Biochemist: The target is a bacterial M52 peptidase, with this sequence: MSCRILVAGLGNIFLGDDGFGVEVVRRLSAETLPGSVRVGDFGIRALHLAYELADGGYENTILIDAARMGDKPGTVYLIKPDLDTIFSDSSEFPDGHAMDFRLVLRLVRSLSGKTGDIYIVGCEPLQFEDQIGLSKPVAAAVNEALKLIHERLAEWEQIRADHA

The starting design is a 92-residue minibinder: MSKELKEMLKAKKNYIKLAKKAMKNIKKLTEEEKREPIERHSKAIEELAELINMDPEELKNKSLEDIFLFQKMYVLDNMAEIIEMLKEKEKQ

Predicted complex (target, then binder):
Amino acid sequence: MSCRILVAGLGNIFLGDDGFGVEVVRRLSAETLPGSVRVGDFGIRALHLAYELADGGYENTILIDAARMGDKPGTVYLIKPDLDTIFSDSSEFPDGHAMDFRLVLRLVRSLSGKTGDIYIVGCEPLQFEDQIGLSKPVAAAVNEALKLIHERLAEWEQIRADHA
Amino acid sequence: MSKELKEMLKAKKNYIKLAKKAMKNIKKLTEEEKREPIERHSKAIEELAELINMDPEELKNKSLEDIFLFQKMYVLDNMAEIIEMLKEKEKQ
């Protein structure tokens, strides 16, 4: 069965809360998921992920990453970026980190005009530089992120399912 | 200089700063504490080994410090590739 849904984790496990996306996909990889779903730990491989998105034929993609948006640490976000407008203004997430989801989206736009729908499941980091491993509030947010991911997967599977 | 190139150069500078702190954090860990990340992320380390043409078991048996240094080299090489790609686009 070909995969039509990608769930991809991004981040650097050595940089504190930047390991959030990797931890979420580590948890997902231990679960039984529908055959239409591919779970991938892309970690620090932003360019590789951009090629995968541009060439992979995915209908829906979830990118999981730390996302500093100014709320309290551990806040979980669901973001639907518009690839046509995300790069049209100068606003950027504060203190963007190397190989984050914004870099991936810029590279995808550069490589191809065709993708499926892309969603971001993000988490507000406490810090990137003070420890190895997730801070307490971000570690606690992993379960909430998993819940959001499962809700989206269930919705997409229900839409595509043949109930007959 | 394009906006994309400026942002990538800023991201590289920020990464170098964070990588220095990450090494300091690793050096503060006990030997037992260094083993946990290696086991937790064994699949990611195996994939890194393949990307750098190293035997996965060889990389997993290195110190956490050495594993991080190999990852840092790969990250910087990848950033350099993206920067060169953006510079080529700017010439057009």

How does it sit?

Structural biologist: It uses helices 1, 2 and 4, mostly against target loops. Hydrophobic side chains surround the target's Phe14, Ile44 and Met99, while acidic ones pair with its Arg45 and Arg106. These structures are models, and every effect on binding is an estimate that no experiment has tested.

Biochemist: Call the best design so far the template. What happens with binder mutations E4D in helix 1 and N78D in helix 4?

Structural biologist: The mutant comes out ahead in the prediction and becomes the template. Glu4 only grazed target Arg106, whereas Asp4 forms a salt bridge with it, replacing the one from binder Glu7. Binder Lys3 also pairs with target Asp89. Asp78 gives up Asn78's contact with target Met99, so the gain may lie in helix 1, though neither mutation is isolated.

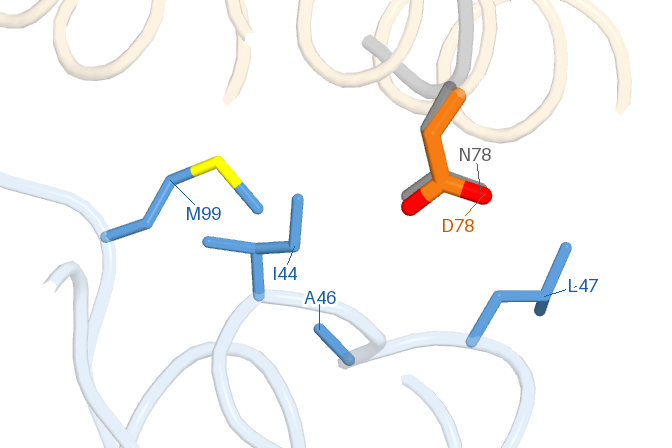
N78D near target Ile44, Ala46, Leu47 and Met99, with the old side chain gray, the new one orange and target residues blue. The close-ups each come from a single predicted structure, whose polar contacts are dashed; a bond that most other predictions lack is treated as absent in the text.

Biochemist: What about M79L and L86M, both in helix 4?

Structural biologist: Computed binding drops sharply, and the binder can no longer be placed reliably. Met79 rested against target Met99, while Leu86 only brushed target Ser110. Branched leucine may fit poorly at 79, but there are no trustworthy new contacts to confirm that.

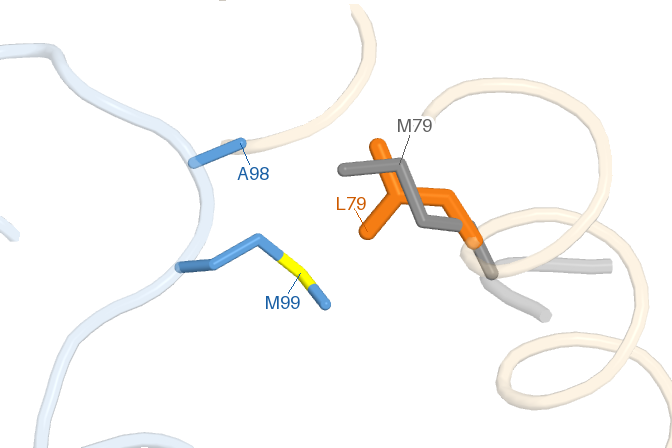
M79L with target Ala98 and Met99.

Biochemist: And K3E in helix 1 with Q71N in helix 4?

Structural biologist: They are predicted to be very damaging. Reversing the charge at 3 removes the salt bridge to target Asp89. The shorter Asn71 retains Gln71's hydrogen bond to target Asn12 and its contact with Phe14, but no longer reaches Ile44. Either loss could matter.

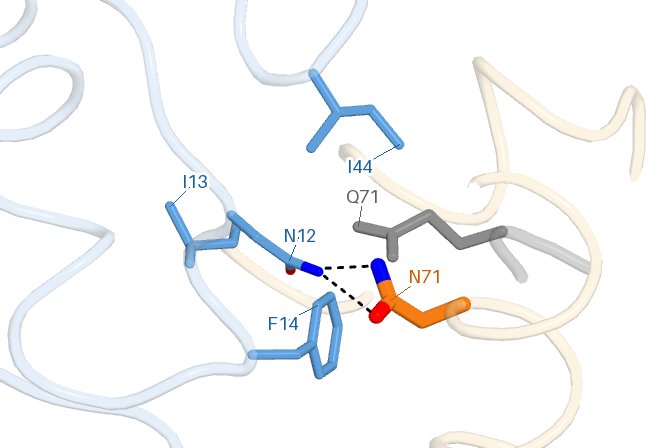
Q71N with target Asn12, Ile13, Phe14 and Ile44.

Biochemist: How does L18V in helix 1 fare with Q71E?

Structural biologist: It underperforms badly in silico. The smaller Val18 loses target Phe128, the pose shifts, and the salt bridges from binder Lys3 and Asp4 disappear. Glu71 keeps glutamine's contacts, but a charge beside the target's hydrophobic Phe14 and Ile44 may be costly.

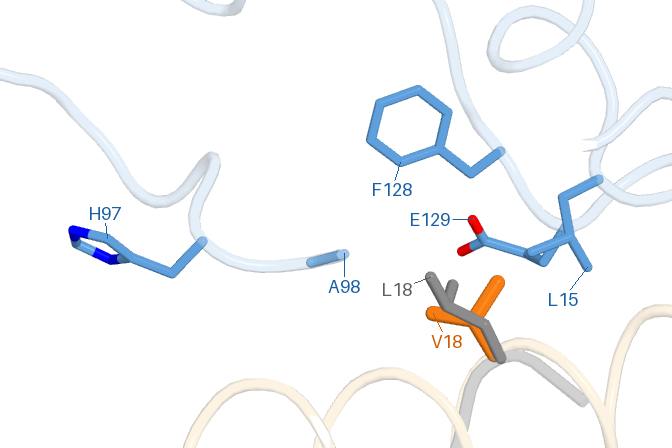
L18V with target Leu15, His97, Ala98, Phe128 and Glu129.

Biochemist: Suppose we take P37A in helix 2 and V75A in helix 4?

Structural biologist: That mutant falls far behind in the prediction. Ala37 loses proline's contact with target Ile132, and Ala75 only skims target Ile44, where valine sat snugly. Both probably leave hydrophobic surface less well covered.

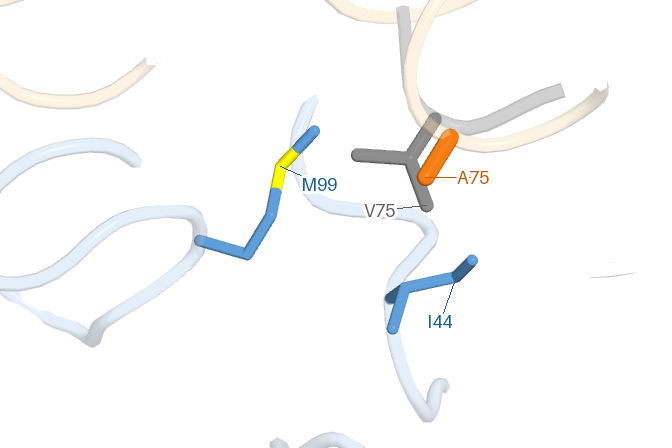
V75A with target Ile44 and Met99.

Biochemist: What do R40H and L51D do in helix 2?

Structural biologist: They are predicted to boost binding, and both enter the template. Arg40 paired with target Glu23 but held its positive charge near target Arg26. His40 hydrogen-bonds to both, presumably easing the repulsion. Asp51 turns leucine's nonpolar contact with target Arg45 into a salt bridge.

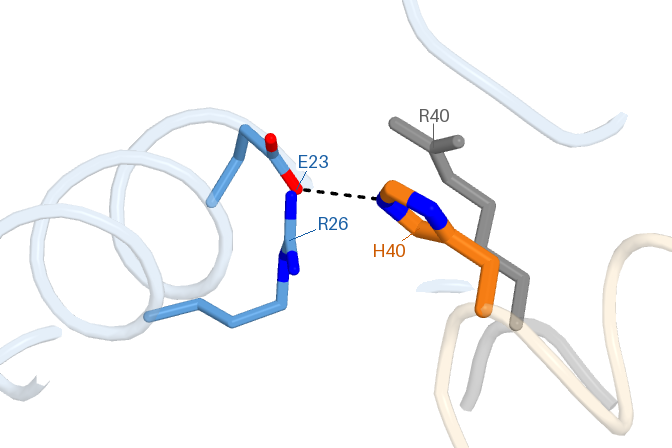
R40H with target Glu23 and Arg26.

Biochemist: What about Q71R together with V75A?

Structural biologist: Computed binding goes down steeply. Arg71 still touches target Phe14 but loses Ile44 and the hydrogen bond to Asn12. Ala75 does reach target Ile44 here, which casts suspicion on arginine, although V75A also featured in an earlier large drop.

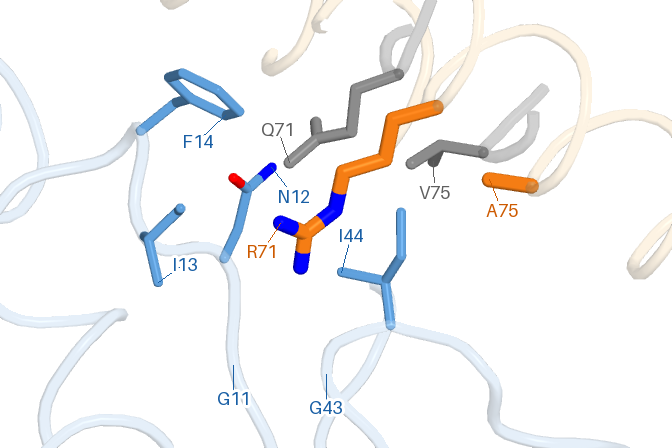
Q71R and V75A with target Asn12, Ile13, Phe14 and Ile44.

Biochemist: And E7D in helix 1 with K89R in helix 4?

Structural biologist: They are predicted to be tolerated, with no real gain, so the template stands. Glu7 lay near the like-charged target Glu92, whereas Asp7 meets target Phe93 and pairs with Arg106. Arg89 turns a glancing contact with target Ser110 into a backbone hydrogen bond. Those contacts don't explain the flat result.

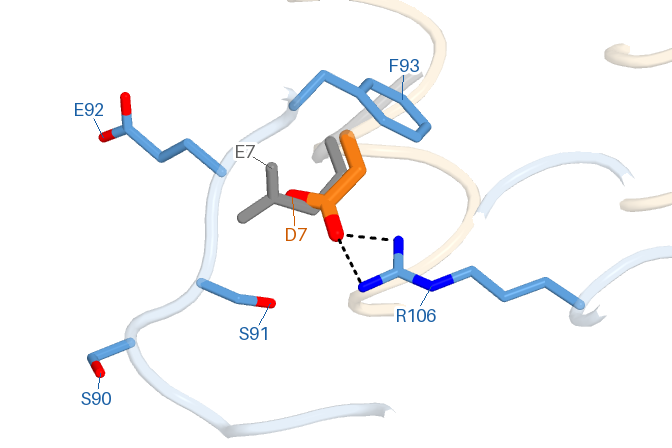
E7D with target Glu92, Phe93 and Arg106.

Biochemist: How about N14L in helix 1 with D51F?

Structural biologist: The mutant comes out level in the prediction and isn't kept. Leu14 sits more loosely against target Gly96 than asparagine did. Phe51 lies along target Arg45 in place of the salt bridge, suggesting that this charge pair is dispensable.

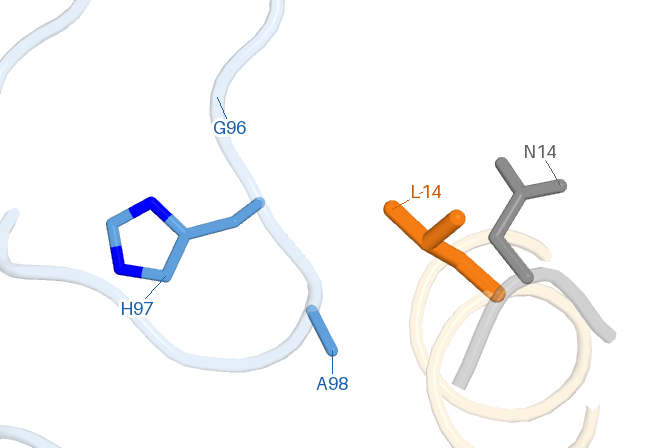
N14L with target Gly96, His97 and Ala98.

Biochemist: What happens with I26L in helix 1 and the reversal H40R?

Structural biologist: The pair is predicted to diminish binding. Leu26 keeps isoleucine's contacts with target Phe14 and Ile132, while Arg40 regains target Glu23 but again crowds the like-charged Arg26. That supports histidine at 40, though a subtler cost from leucine remains possible.

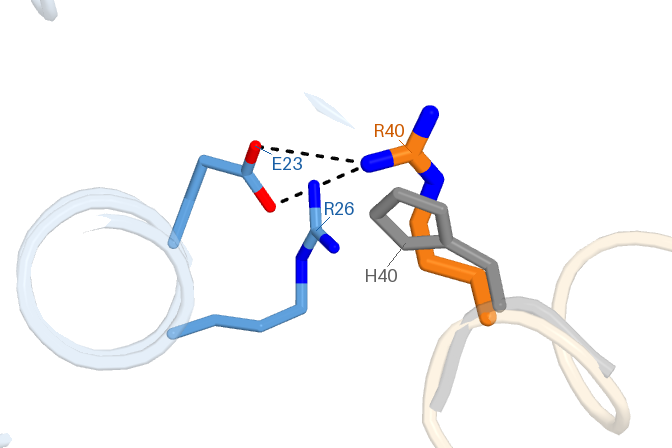
H40R with target Glu23 and Arg26.

Biochemist: And D51Q with I82Y in helix 4?

Structural biologist: Computed binding holds steady, as does the template. Gln51 touches target Arg45 without a salt bridge. Tyr82 adds target Leu103 to isoleucine's contact with Leu107, but binder Met8 loses Leu103, so the larger ring may merely redistribute the packing.

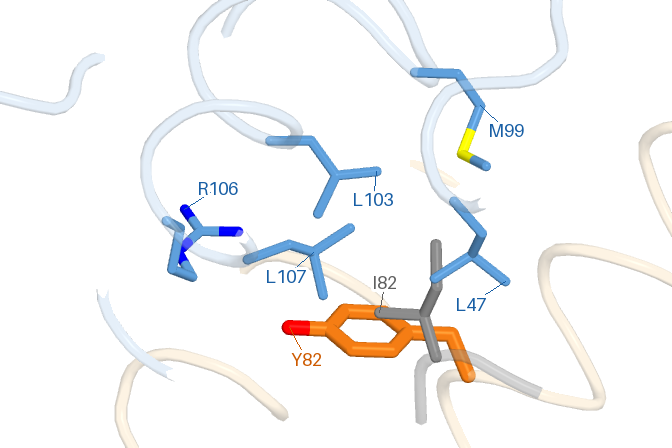
I82Y with target Leu47, Met99, Leu103, Arg106 and Leu107.

Biochemist: What about F68P and K89M in helix 4?

Structural biologist: They are predicted to be severely damaging, and no dependable binding arrangement emerges. Phe68 lay against target Phe14, whereas Lys89 hardly met target Ser110. Proline is the likelier cause, since it removes the aromatic ring and tends to disrupt helices.

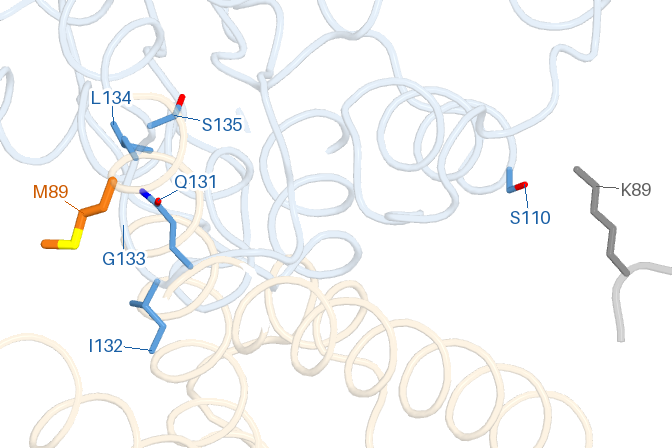
K89M, with the mutant laid onto the template's pose, and target Ser110, Gln131 and Ile132.

Biochemist: How do P37F and E47Q fare in helix 2?

Structural biologist: This mutant outperforms the template in silico and replaces it. Proline touched only target Ile132, but Phe37 spans Ile13, Phe14 and Ile132. Gln47 gives up the salt bridge to target Arg45 while staying against it, and removes a negative charge near target Asp41. Fuller hydrophobic cover and reduced repulsion could both contribute.

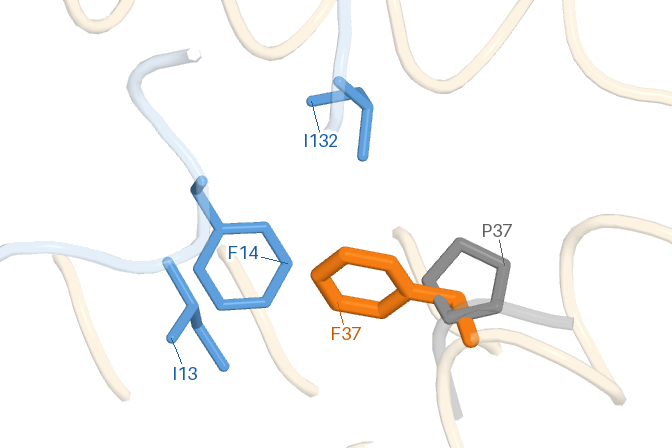
P37F with target Ile13, Phe14 and Ile132.

Biochemist: And N25Q in helix 1 with D51N?

Structural biologist: They are predicted to be neutral and aren't adopted. Gln25 loses asparagine's hydrogen bond to the backbone of target Glu129 but lies along Asp130, Gln131 and Ile132. Asn51 scarcely reaches target Arg45. Neither lost polar interaction seems essential.

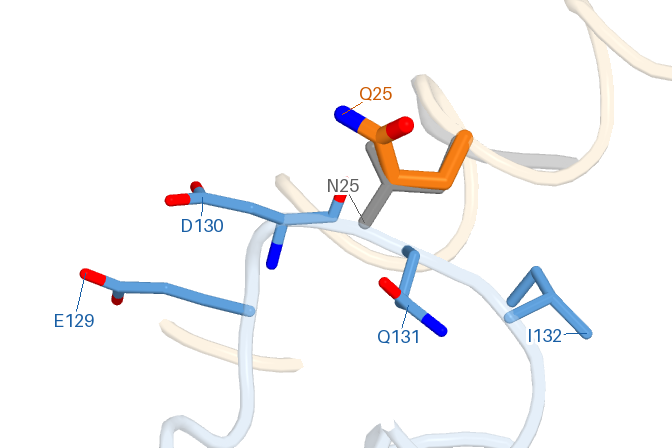
N25Q with target Glu129, Asp130, Gln131 and Ile132.

Biochemist: What do K3N and M79F do?

Structural biologist: Computed binding hardly moves, so the template stays. Asn3 loses lysine's hydrogen bond to the backbone of target Asp89, apparently at little cost. Phe79 preserves the contact with target Met99, so methionine isn't required there, despite the drop with the leucine-containing mutant.

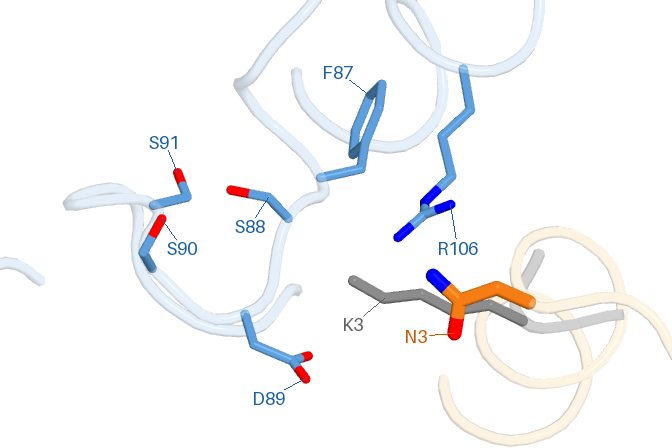
K3N with target Phe87, Asp89 and Arg106.

Biochemist: How about Y74L and I82F in helix 4?

Structural biologist: The mutant ties with the template in silico and is set aside. Tyr74 covered target Ile44 and Arg45, while leucine only grazes Ile44. Phe82 reaches target Leu103 as well as Leu107. These effects may cancel, or both may be small.

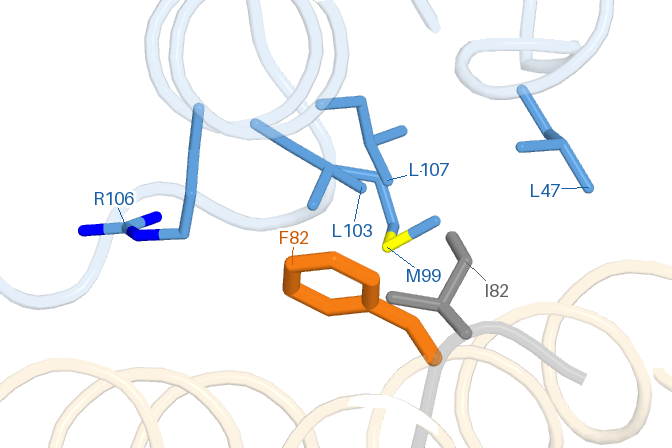
I82F with target Leu47, Met99, Leu103, Arg106 and Leu107.

Biochemist: And F68M with M85Q in the same helix?

Structural biologist: They are predicted to be tolerated, without displacing the template. Met68 still lies against target Phe14, suggesting that a helix-compatible hydrophobic side chain can stand in for the ring. Gln85 loses methionine's contact with target Leu47, with no evident penalty.

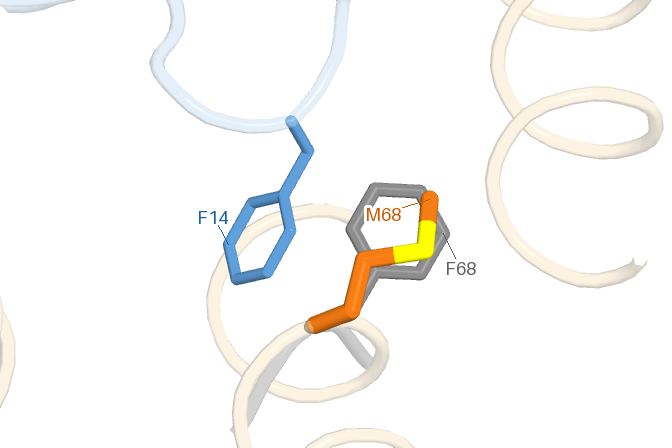
F68M with target Phe14.

Biochemist: What about N25S with M79F?

Structural biologist: It comes out about even in the prediction, leaving the template unchanged. Ser25 keeps target Ile132 but loses Gln131 and the backbone hydrogen bond to Glu129. Phe79 again meets target Met99. Both positions appear to allow some variety.

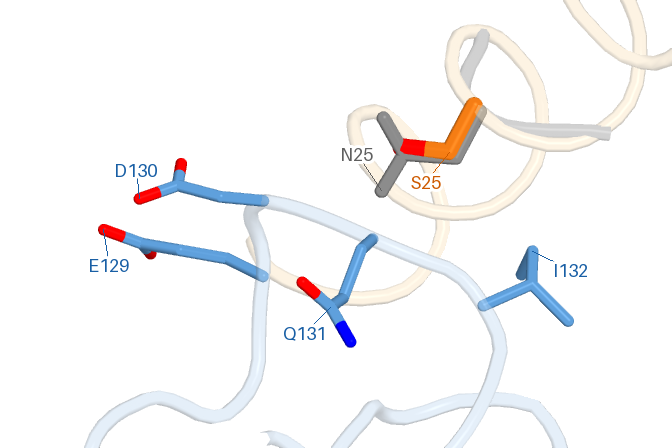
N25S with target Glu129, Asp130, Gln131 and Ile132.

Biochemist: Which design is best overall?

Structural biologist: The one carrying E4D, P37F, R40H, E47Q, L51D and N78D. It comes out far ahead of the start in the prediction, with a confidently modeled interface. Its sequence is: MSKDLKEMLKAKKNYIKLAKKAMKNIKKLTEEEKREFIEHHSKAIEQLAEDINMDPEELKNKSLEDIFLFQKMYVLDDMAEIIEMLKEKEKQ

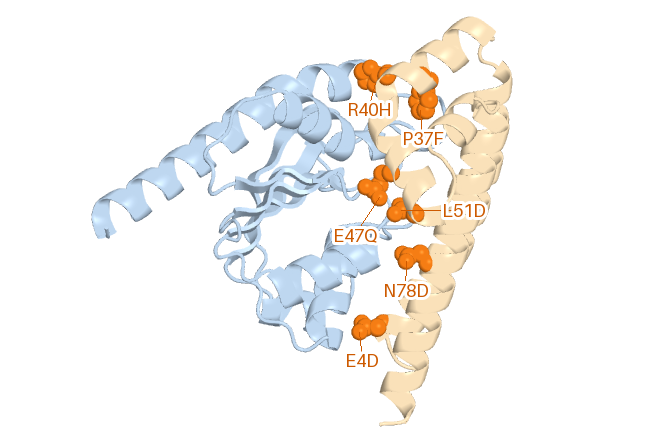
The final complex, with the target pale blue, the binder pale orange and side chains that differ from the start as orange spheres.

Biochemist: So what does this target want from a binder?

Structural biologist: The predictions favor hydrophobic cover over the target's Ile13, Phe14 and Ile132, supplied by binder Ile26, Phe37, Leu64 and phenylalanine or methionine at 68. They favor Gln71, which hydrogen-bonds to target Asn12 while touching Phe14 and Ile44, with Val75 alongside. Binder Leu18 covers target Leu15, methionine or phenylalanine at 79 meets target Met99, and a large hydrophobic residue at 82 meets target Leu107.

Among the polar contacts, they favor binder Asp4 facing target Arg106, His40 between target Glu23 and Arg26, and neutral Gln47 near target Asp41 and Arg45. Binder positions 25 and 51 are permissive.

Every mutation came in a pair, so individual credit and blame remain inferences. With that caveat, the predictions favor avoiding arginine at binder position 40, proline at 68, leucine at 79, glutamate at 3, smaller side chains at 18, 37 and 75, and shortening or charging Gln71.